Scientist: The target is a DUF3781 domain-containing protein from Solobacterium: MNCSKYHWWGNDDDWKECIERYAKDVKEILSHNTKILKNETIEKFLLNIDNINVTSEGRIRIKESLNLNLEDVVEYCKNKISDKNCKISREGKNWICITDDIKILVNACSYMIVSAKKR

The starting nanobody, numbered sequentially along its chain, is: QVQLVESGGGLVQAGGSLRLSCAASGSDSLILAMGWYRQAPGKQREVVATSYFLGETEYADSVKGRFTISRDNDKNTVDLQMNNLKPEDTADYYCRAFTSYRFRTYYSYWGQGTQVTVSS

Backbone model:
């Protein structure tokens, strides 16, 4: 990876194009090994989104809370979290994922869905 | 929202050394790069050194061989070791961080600055 490829000299207002090029290379590398990330970030969480899961008890509780029929609770939550409009932040041990209509909490260590409820 | 706090500035004689440090807090986004900029009175702000997430570094020609940037991705800190300081290095030094949100939206944050004065 060549630093001149991401050259930012000369004009501070042009930094976004350079950082976007660098971010593409970073994303490609992280898609093959997220262990490079030592800190838990939103990007690491989303790259590992397929690890989310739910307990048998949690599945029942979430289906009732969201009035879901015939759908995979985990897949439903994964699609909601992956939506570009989902706002993701960290609170303690949990990722807080807020969409237009629901709030989903996921344990950052285990990737278990703690709760999902209507807003 | 990222907050950057600089430290380590001060007054030093020409030929001396200083170490600047910057810590980023409040970030749950990926910090893709951190670096140092400087602005001398009456001059435009210029980049001094940048450290990238994967370990790449860049330096302004005027500081190569004298300044060394280092980054700790676990602590989200960046340090600038400044050796063989010259009066022309006198400036306000600013920490800057570049972040990604979901690899789609990019932000830049500035510290408040720390003054470095090199006397002859």
């Amino acid at each position: 990876m060549n630093c001149s490829k991401y050259h930012w000299w000369g004009n501070d207002d042009d930094w976004k194009e350079c950082i976007e090029r660098y971010a593409k290379d970073v994303k490609e590398i992280l898609s093959h090994n997220t262990k490079i990330l030592k800190n838990e970030t939103i990007e690491k969480f989303l790259l590992n989104i397929d690890n989310i899961n739910v307990t048998s008890e949690g599945r029942i509780r979430i289906k009732e809370s969201l009035n879901l029929n015939l759908e995979d609770v985990v897949e439903y939550c994964k699609n909601k979290i992956s939506d570009k409009n989902c706002k993701i932040s960290r609170e303690g041990k949990n990722w807080i994922c807020i969409t237009d209509d629901i709030k989903i909490l996921v344990n950052a260590c285990s990737y278990m869905i703690v709760s999902a409820k209507k807003r | 929202q990222v907050q950057l706090v600089e430290s380590g500035g001060g007054l030093v004689q020409a030929g001396g050394s200083l170490r600047l440090s910057c810590a980023a807090s409040g970030s749950d986004s990926l910090i893709l790069a951190m670096g140092w900029y400087r602005q001398a009175p009456g001059k435009q702000r210029e980049v001094v050194a940048t450290s990238y997430f994967l370990g790449e570094t860049e330096y302004a020609d005027s500081v190569k061989g004298r300044f060394t940037i280092s980054r700790d991705n676990d602590k989200n800190t960046v340090d600038l070791q400044m050796n063989n300081l010259k009066p022309e290095d006198t400036a306000d030094y600013y920490c800057r961080a570049f972040t990604s949100y979901r690899f789609r939206t990019y932000y830049s944050y500035w510290g408040q600055g720390t003054q470095v004065t090199v006397s002859s």

All structures and binding effects here are computed predictions, not experimental measurements.

What does Tyr106→Lys do in the binder's CDR3?

Colleague: Predicted affinity falls. The tyrosine lies against the target's helical residues Trp15, Ile19, Glu20 and Ala23, whereas the lysine variant cannot be placed reliably. A positive charge may suit this largely nonpolar patch poorly. The starting design remains the incumbent.

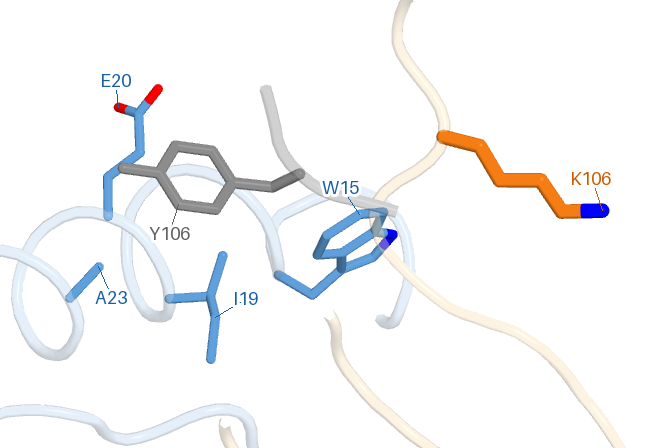
Tyr106→Lys laid onto the earlier pose, with the old side chain gray, the new one orange, and target Trp15, Ile19, Glu20 and Ala23 blue. These views use one predicted model apiece and draw its polar contacts as dashes; the text goes by what most predictions agree on, which may be fewer bonds.

Scientist: How about Glu58→Asn in CDR2?

Colleague: That variant is predicted to bind better and becomes the incumbent. Glutamate rests against target Trp9, while asparagine touches and hydrogen-bonds to His7 in the same target loop. A neutral amide may suit these aromatic surroundings better than a negative charge.

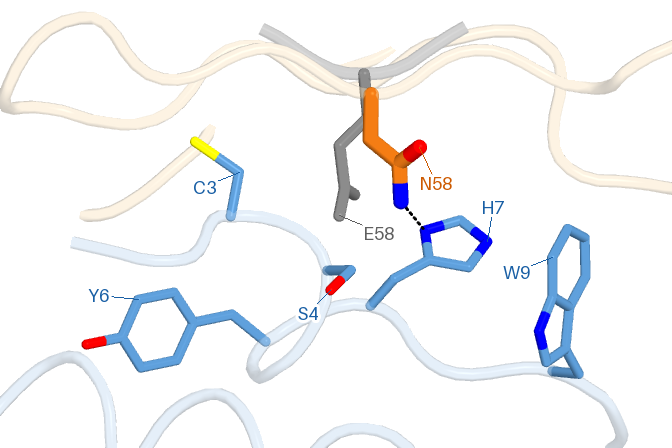
Glu58→Asn with target Tyr6, His7 and Trp9.

Scientist: And Leu54→Ile, also in CDR2?

Colleague: Predicted affinity is about the same, so leucine stays. The backbone hydrogen bond to target Tyr22 survives, while packing shifts from target Tyr22 and Val26 to Val26 and Ile29. Binder Glu56 loses its hydrogen bond to that tyrosine and binder Leu32 gains one through its backbone, so the changes may cancel.

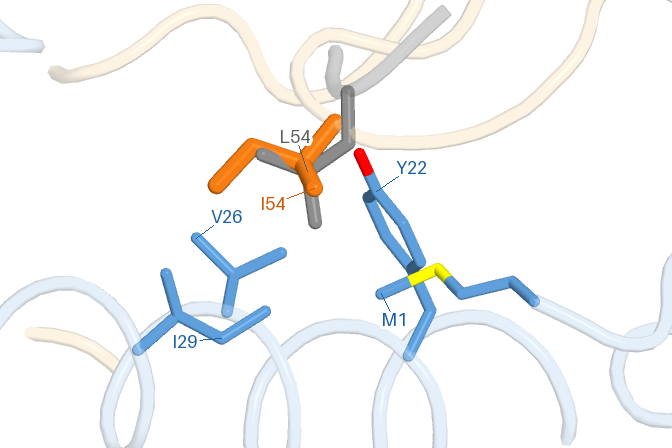
Leu54→Ile with target Tyr22, Val26 and Ile29.

Scientist: What happens with Leu32→Phe/Phe98→Tyr, in CDR1 and CDR3?

Colleague: The modelled interface improves, and both swaps are carried forward. Phe32 keeps leucine's contacts with target Tyr22, Ala23 and Val26 and also reaches Ile19. Tyr98 meets target Trp8, Trp15 and Ile19, just as phenylalanine does. Fuller coverage of the nonpolar helix face could explain the gain, but neither swap can be credited alone.

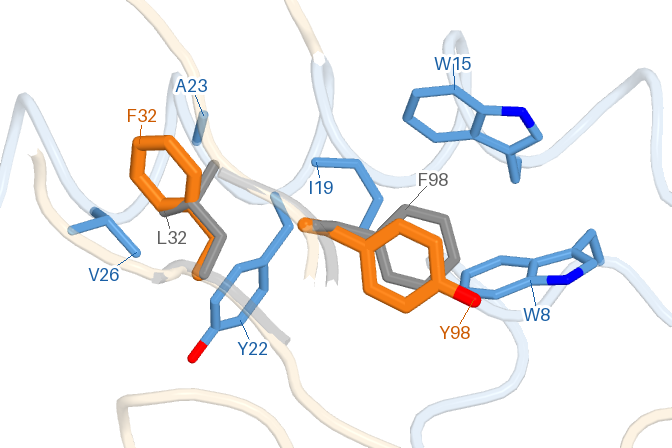
Leu32→Phe/Phe98→Tyr with target Trp8, Trp15, Ile19, Tyr22, Ala23 and Val26.

Scientist: What about Leu30→Tyr/Ser100→Asn, in those same loops?

Colleague: It brings a large predicted loss, and neither swap is kept. In the incumbent, Leu30 nestles against target Leu37 and Glu43 and bonds to the latter through its backbone, while binder Ser100 only grazes that glutamate. The variant has no dependable pose. Tyrosine might be too bulky here, though the asparagine could also be responsible.

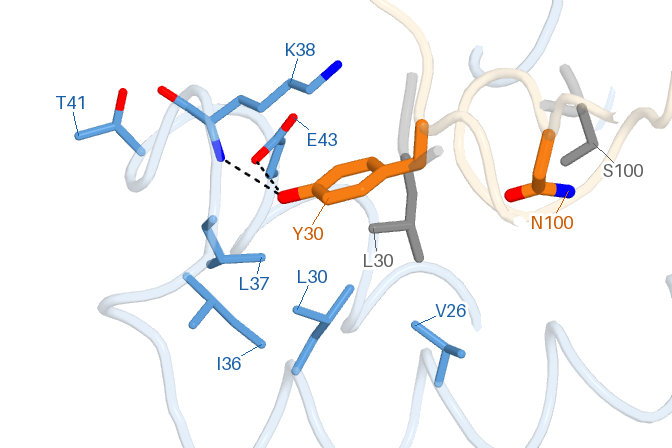
Leu30→Tyr/Ser100→Asn with target Leu37, Thr41 and Glu43.

Scientist: How does Ser108→Tyr in CDR3 fare?

Colleague: It is predicted to bind more weakly, so serine stays. Either side chain touches target Trp15, but with tyrosine present, binder Arg96 no longer lies against that tryptophan. The added ring may disturb a useful neighbour without finding a new partner of its own.

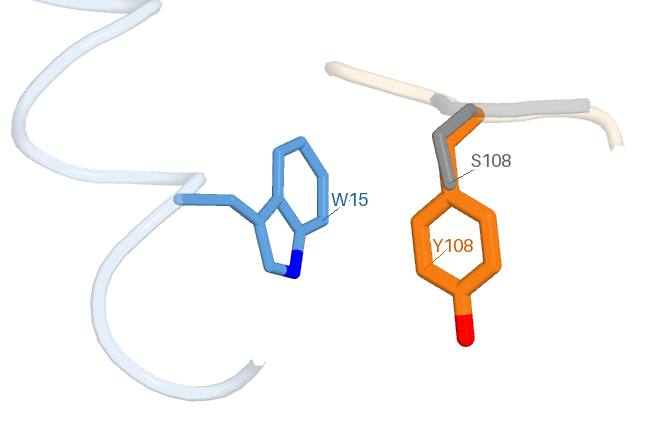
Ser108→Tyr with target Trp15.

Scientist: And Phe103→Trp, in the same loop?

Colleague: Predicted affinity falls sharply, and the incumbent stands. Tryptophan retains the contacts with target Ala23, Lys27 and Glu43 and adds target Leu30. Elsewhere, however, binder Asp28, Phe32 and Asn73 lose contacts with target Trp95, Val26 and Asn39, respectively. Accommodating the larger ring seems to cost the fit across the wider interface.

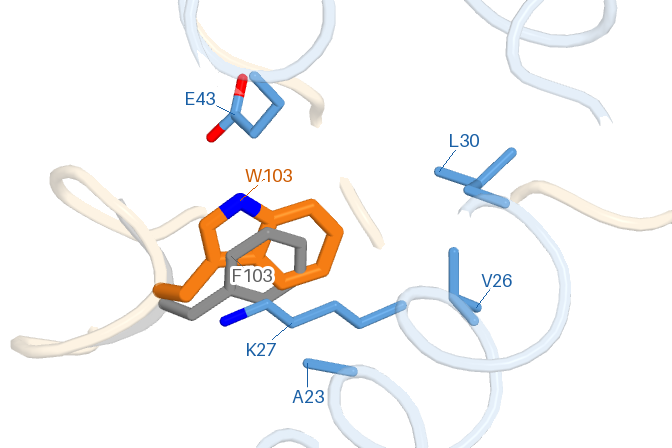
Phe103→Trp with target Ala23, Lys27, Leu30 and Glu43.

Scientist: What comes of Tyr52→Phe/Tyr106→Phe, in CDR2 and CDR3?

Colleague: There is little predicted change, so both tyrosines stay. Phe52 gives up the hydrogen bond to the backbone of target Tyr6, but still touches target Tyr6 and Tyr22 and adds Trp8. Phe106 covers much the same stretch of helix, trading target Lys16 for Trp15. Neither hydroxyl looks essential, although opposing effects could be hidden in the pair.

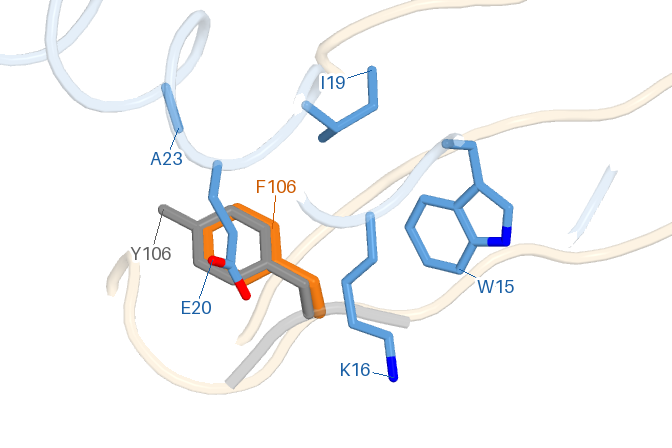
Tyr106→Phe with target Trp15, Lys16, Ile19, Glu20 and Ala23.

Scientist: What about Tyr52→Val on its own?

Colleague: That variant is predicted to bind worse and is dropped. Valine touches target Trp8 and Tyr22 but loses both the packing and the hydrogen bond with target Tyr6. The bond from binder framework Tyr37 to target Trp8 also disappears. A short, branched side chain probably cannot fill this space as a ring does.

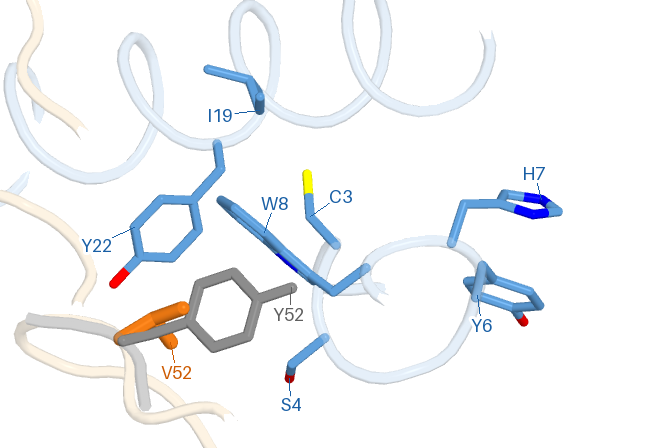
Tyr52→Val with target Tyr6, Trp8 and Tyr22.

Scientist: How does Asp28→Phe/Phe32→Ile in CDR1 turn out?

Colleague: The modelled interface deteriorates badly, so the incumbent is unchanged. Asp28 pairs backbone to backbone with target Ile42, hydrogen-bonds to the backbone of target Arg90 and touches target Trp95. Phe28 loses all this and merely brushes target Glu43, while Ile32 falls short of target Val26. Losing the aspartate's anchorage is a plausible cause, but the swaps are not separated.

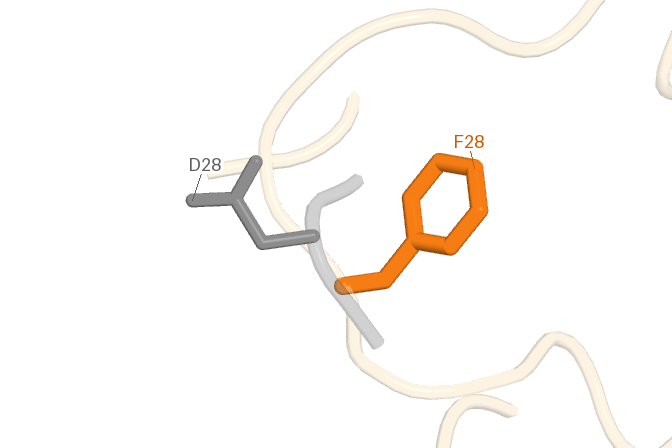
Asp28→Phe, with the old binder laid onto the new pose and no target residue near enough to draw.

Scientist: And Asn58→Arg, back in CDR2?

Colleague: Predicted affinity holds roughly level, and asparagine stays. Both residues rest against target His7, and binder Tyr52 picks up a contact with target Trp8. Since such different side chains do equally well, the earlier gain here may owe more to removing glutamate than to asparagine itself.

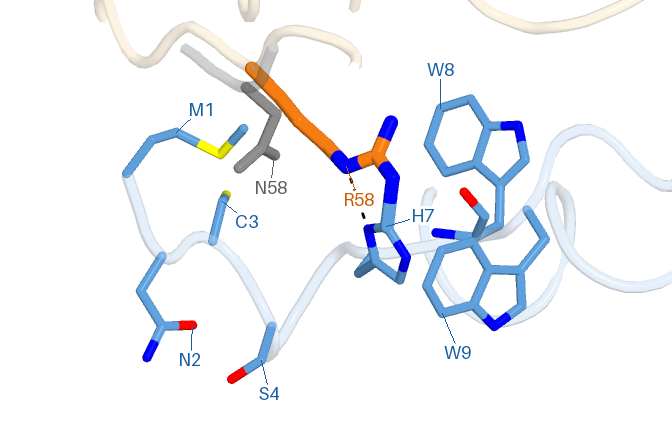
Asn58→Arg with target His7, Trp8 and Trp9.

Scientist: What does Arg96→Asp do in CDR3?

Colleague: It is predicted to bind far more weakly, so arginine stays. Arginine forms a salt bridge with target Asp12 and lies against target Trp15. Aspartate makes no lasting contact, and binder Tyr37 loses its bond to target Trp8. The replacement is probably too short to reach the tryptophan, and its charge may repel the target's aspartate.

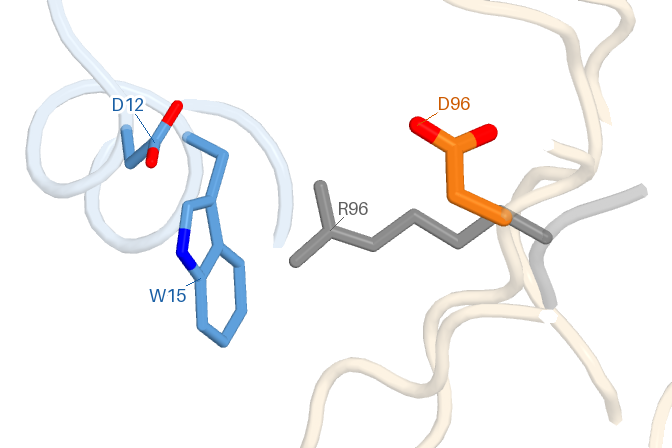
Arg96→Asp with target Asp12 and Trp15.

Scientist: And the same swap further along CDR3, Arg104→Asp?

Colleague: Predicted binding is essentially unchanged, and the swap is not kept. Arginine sits against target Lys84, putting like charges together, whereas aspartate hardly reaches that lysine. Removing the repulsion sounds helpful, but charges may matter little if water screens them. Binder Ser100 and Arg102 gain hydrogen bonds to target Glu43 while binder Tyr101 loses its bond to target Cys86, with no clear net benefit.

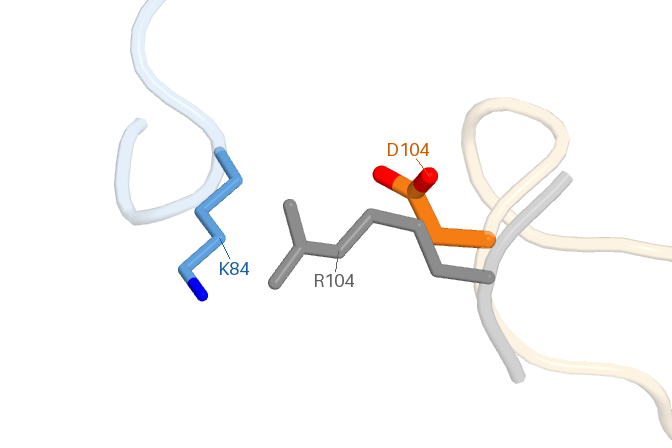
Arg104→Asp with target Lys84.

Scientist: How about Tyr52→Leu/Tyr98→Phe, in CDR2 and CDR3?

Colleague: The pair gives a predicted loss and is set aside. Leu52 touches target Tyr6, Trp8 and Tyr22 but lacks tyrosine's hydrogen bond to the target backbone. Phe98 keeps target Trp15 and Ile19 but loses Trp8, as does binder Tyr37. The result fits a preference for a ring at binder position 52, though either swap could contribute.

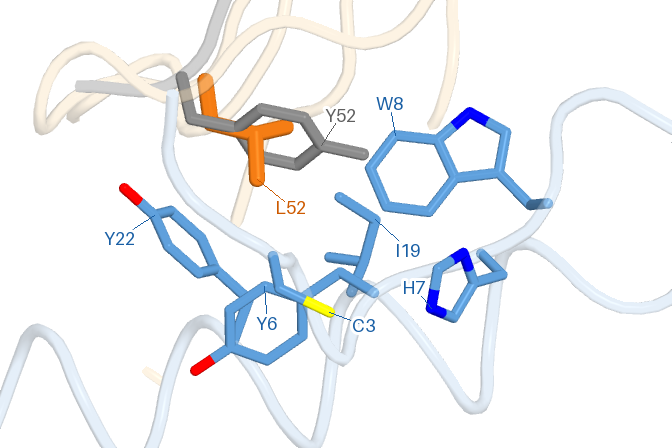
Tyr52→Leu with target Tyr6, Trp8 and Tyr22.

Scientist: What happens with Tyr106→Ser in CDR3?

Colleague: Predicted affinity rises sharply, making this the incumbent. Tyrosine spans target Lys16, Ile19, Glu20 and Ala23, while serine touches only Trp15 and Ile19. Elsewhere, binder Ser29 gains a hydrogen bond to target Glu43, and binder Leu30 and Leu54 reach target Thr41 and Ile29, respectively, although other contacts are lost. A small, neutral residue may let the binder settle in a way that lysine and the rings do not. The contacts alone do not explain the size of the gain.

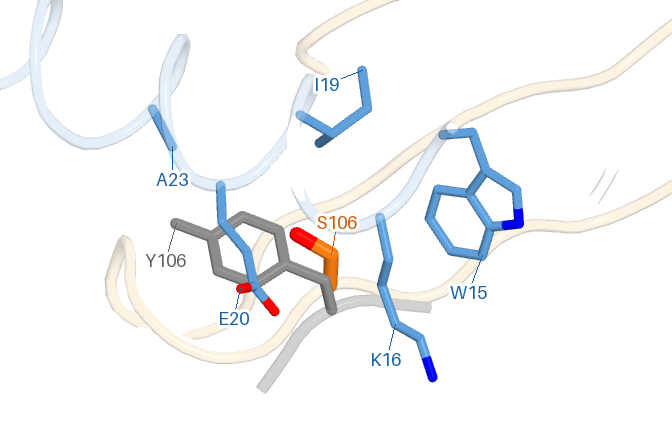
Tyr106→Ser with target Trp15, Lys16, Ile19, Glu20 and Ala23.

Scientist: And Arg96→Tyr, in the same loop?

Colleague: The predicted loss is large, so arginine is retained. In this incumbent it lies against target Trp15 without a steady salt bridge. Tyrosine finds no stable partner, and hydrogen bonds vanish between binder Tyr37 and target Trp8 and between binder Ser29 and target Glu43. Together with the aspartate result, this suggests that a long, positive side chain suits the tryptophan's electron-rich ring.

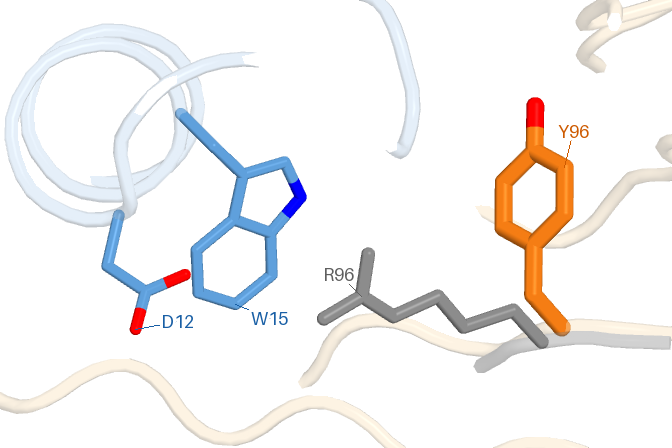
Arg96→Tyr with target Asp12 and Trp15.

Scientist: What does Arg102→Tyr do in CDR3?

Colleague: The modelled interface deteriorates, and the incumbent stands. Arginine hydrogen-bonds to the backbone of target Ile81, Ser82, Asp83 and Cys86, around the end of a helix. Tyrosine gives up those bonds, keeps target Glu43 and Leu46, and adds target Lys27 and Leu47. The new packing apparently cannot replace a positive group donating hydrogen bonds to backbone carbonyls.

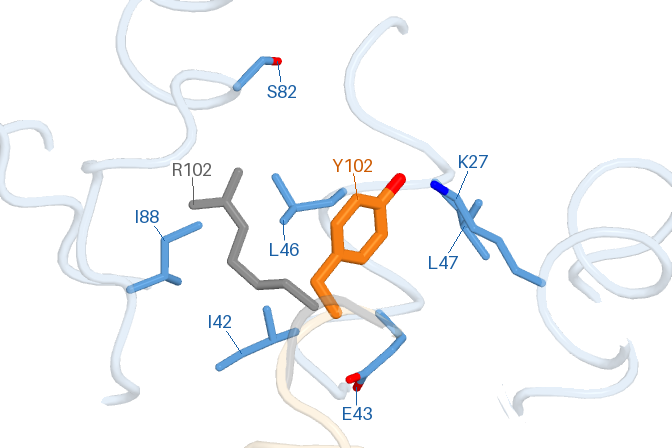
Arg102→Tyr with target Lys27, Glu43, Leu46, Leu47 and Ser82.

Scientist: Which design comes out best overall?

Colleague: The one carrying Leu32→Phe/Glu58→Asn/Phe98→Tyr/Tyr106→Ser. It is predicted to bind far more tightly than the starting nanobody, and its interface is modelled with confidence.

Its sequence is: QVQLVESGGGLVQAGGSLRLSCAASGSDSLIFAMGWYRQAPGKQREVVATSYFLGETNYADSVKGRFTISRDNDKNTVDLQMNNLKPEDTADYYCRAYTSYRFRTSYSYWGQGTQVTVSS

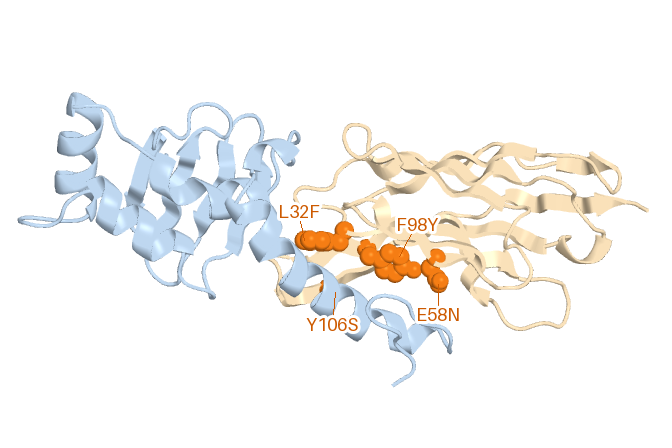
The whole final complex, with the target pale blue, the binder pale orange and the side chains that differ from the start as orange spheres.

Scientist: So what does this target want from a binder?

Colleague: The predictions favor aromatic residues at binder positions 32, 52 and 98, covering the target's Tyr6 and Trp8 and its helix face from Trp15 to Val26. The support for binder Phe32 and Tyr98 comes only from paired swaps. Arginine is favored at binder position 96, against target Trp15, and at 102, reaching the backbone around target Ser82. Binder position 106 does best with small, neutral serine, and position 58 takes asparagine or arginine in preference to glutamate. Binder Asp28 and Leu30 look worth preserving beside target Ile42 and Glu43, again on paired evidence, while binder positions 54 and 104 tolerate the swaps tried.

On the binder, the predictions argue against lysine at 106, an aliphatic residue at 52, replacing Arg96 or Arg102, and enlarging Phe103 or Ser108, where extra bulk appears to cost contacts elsewhere.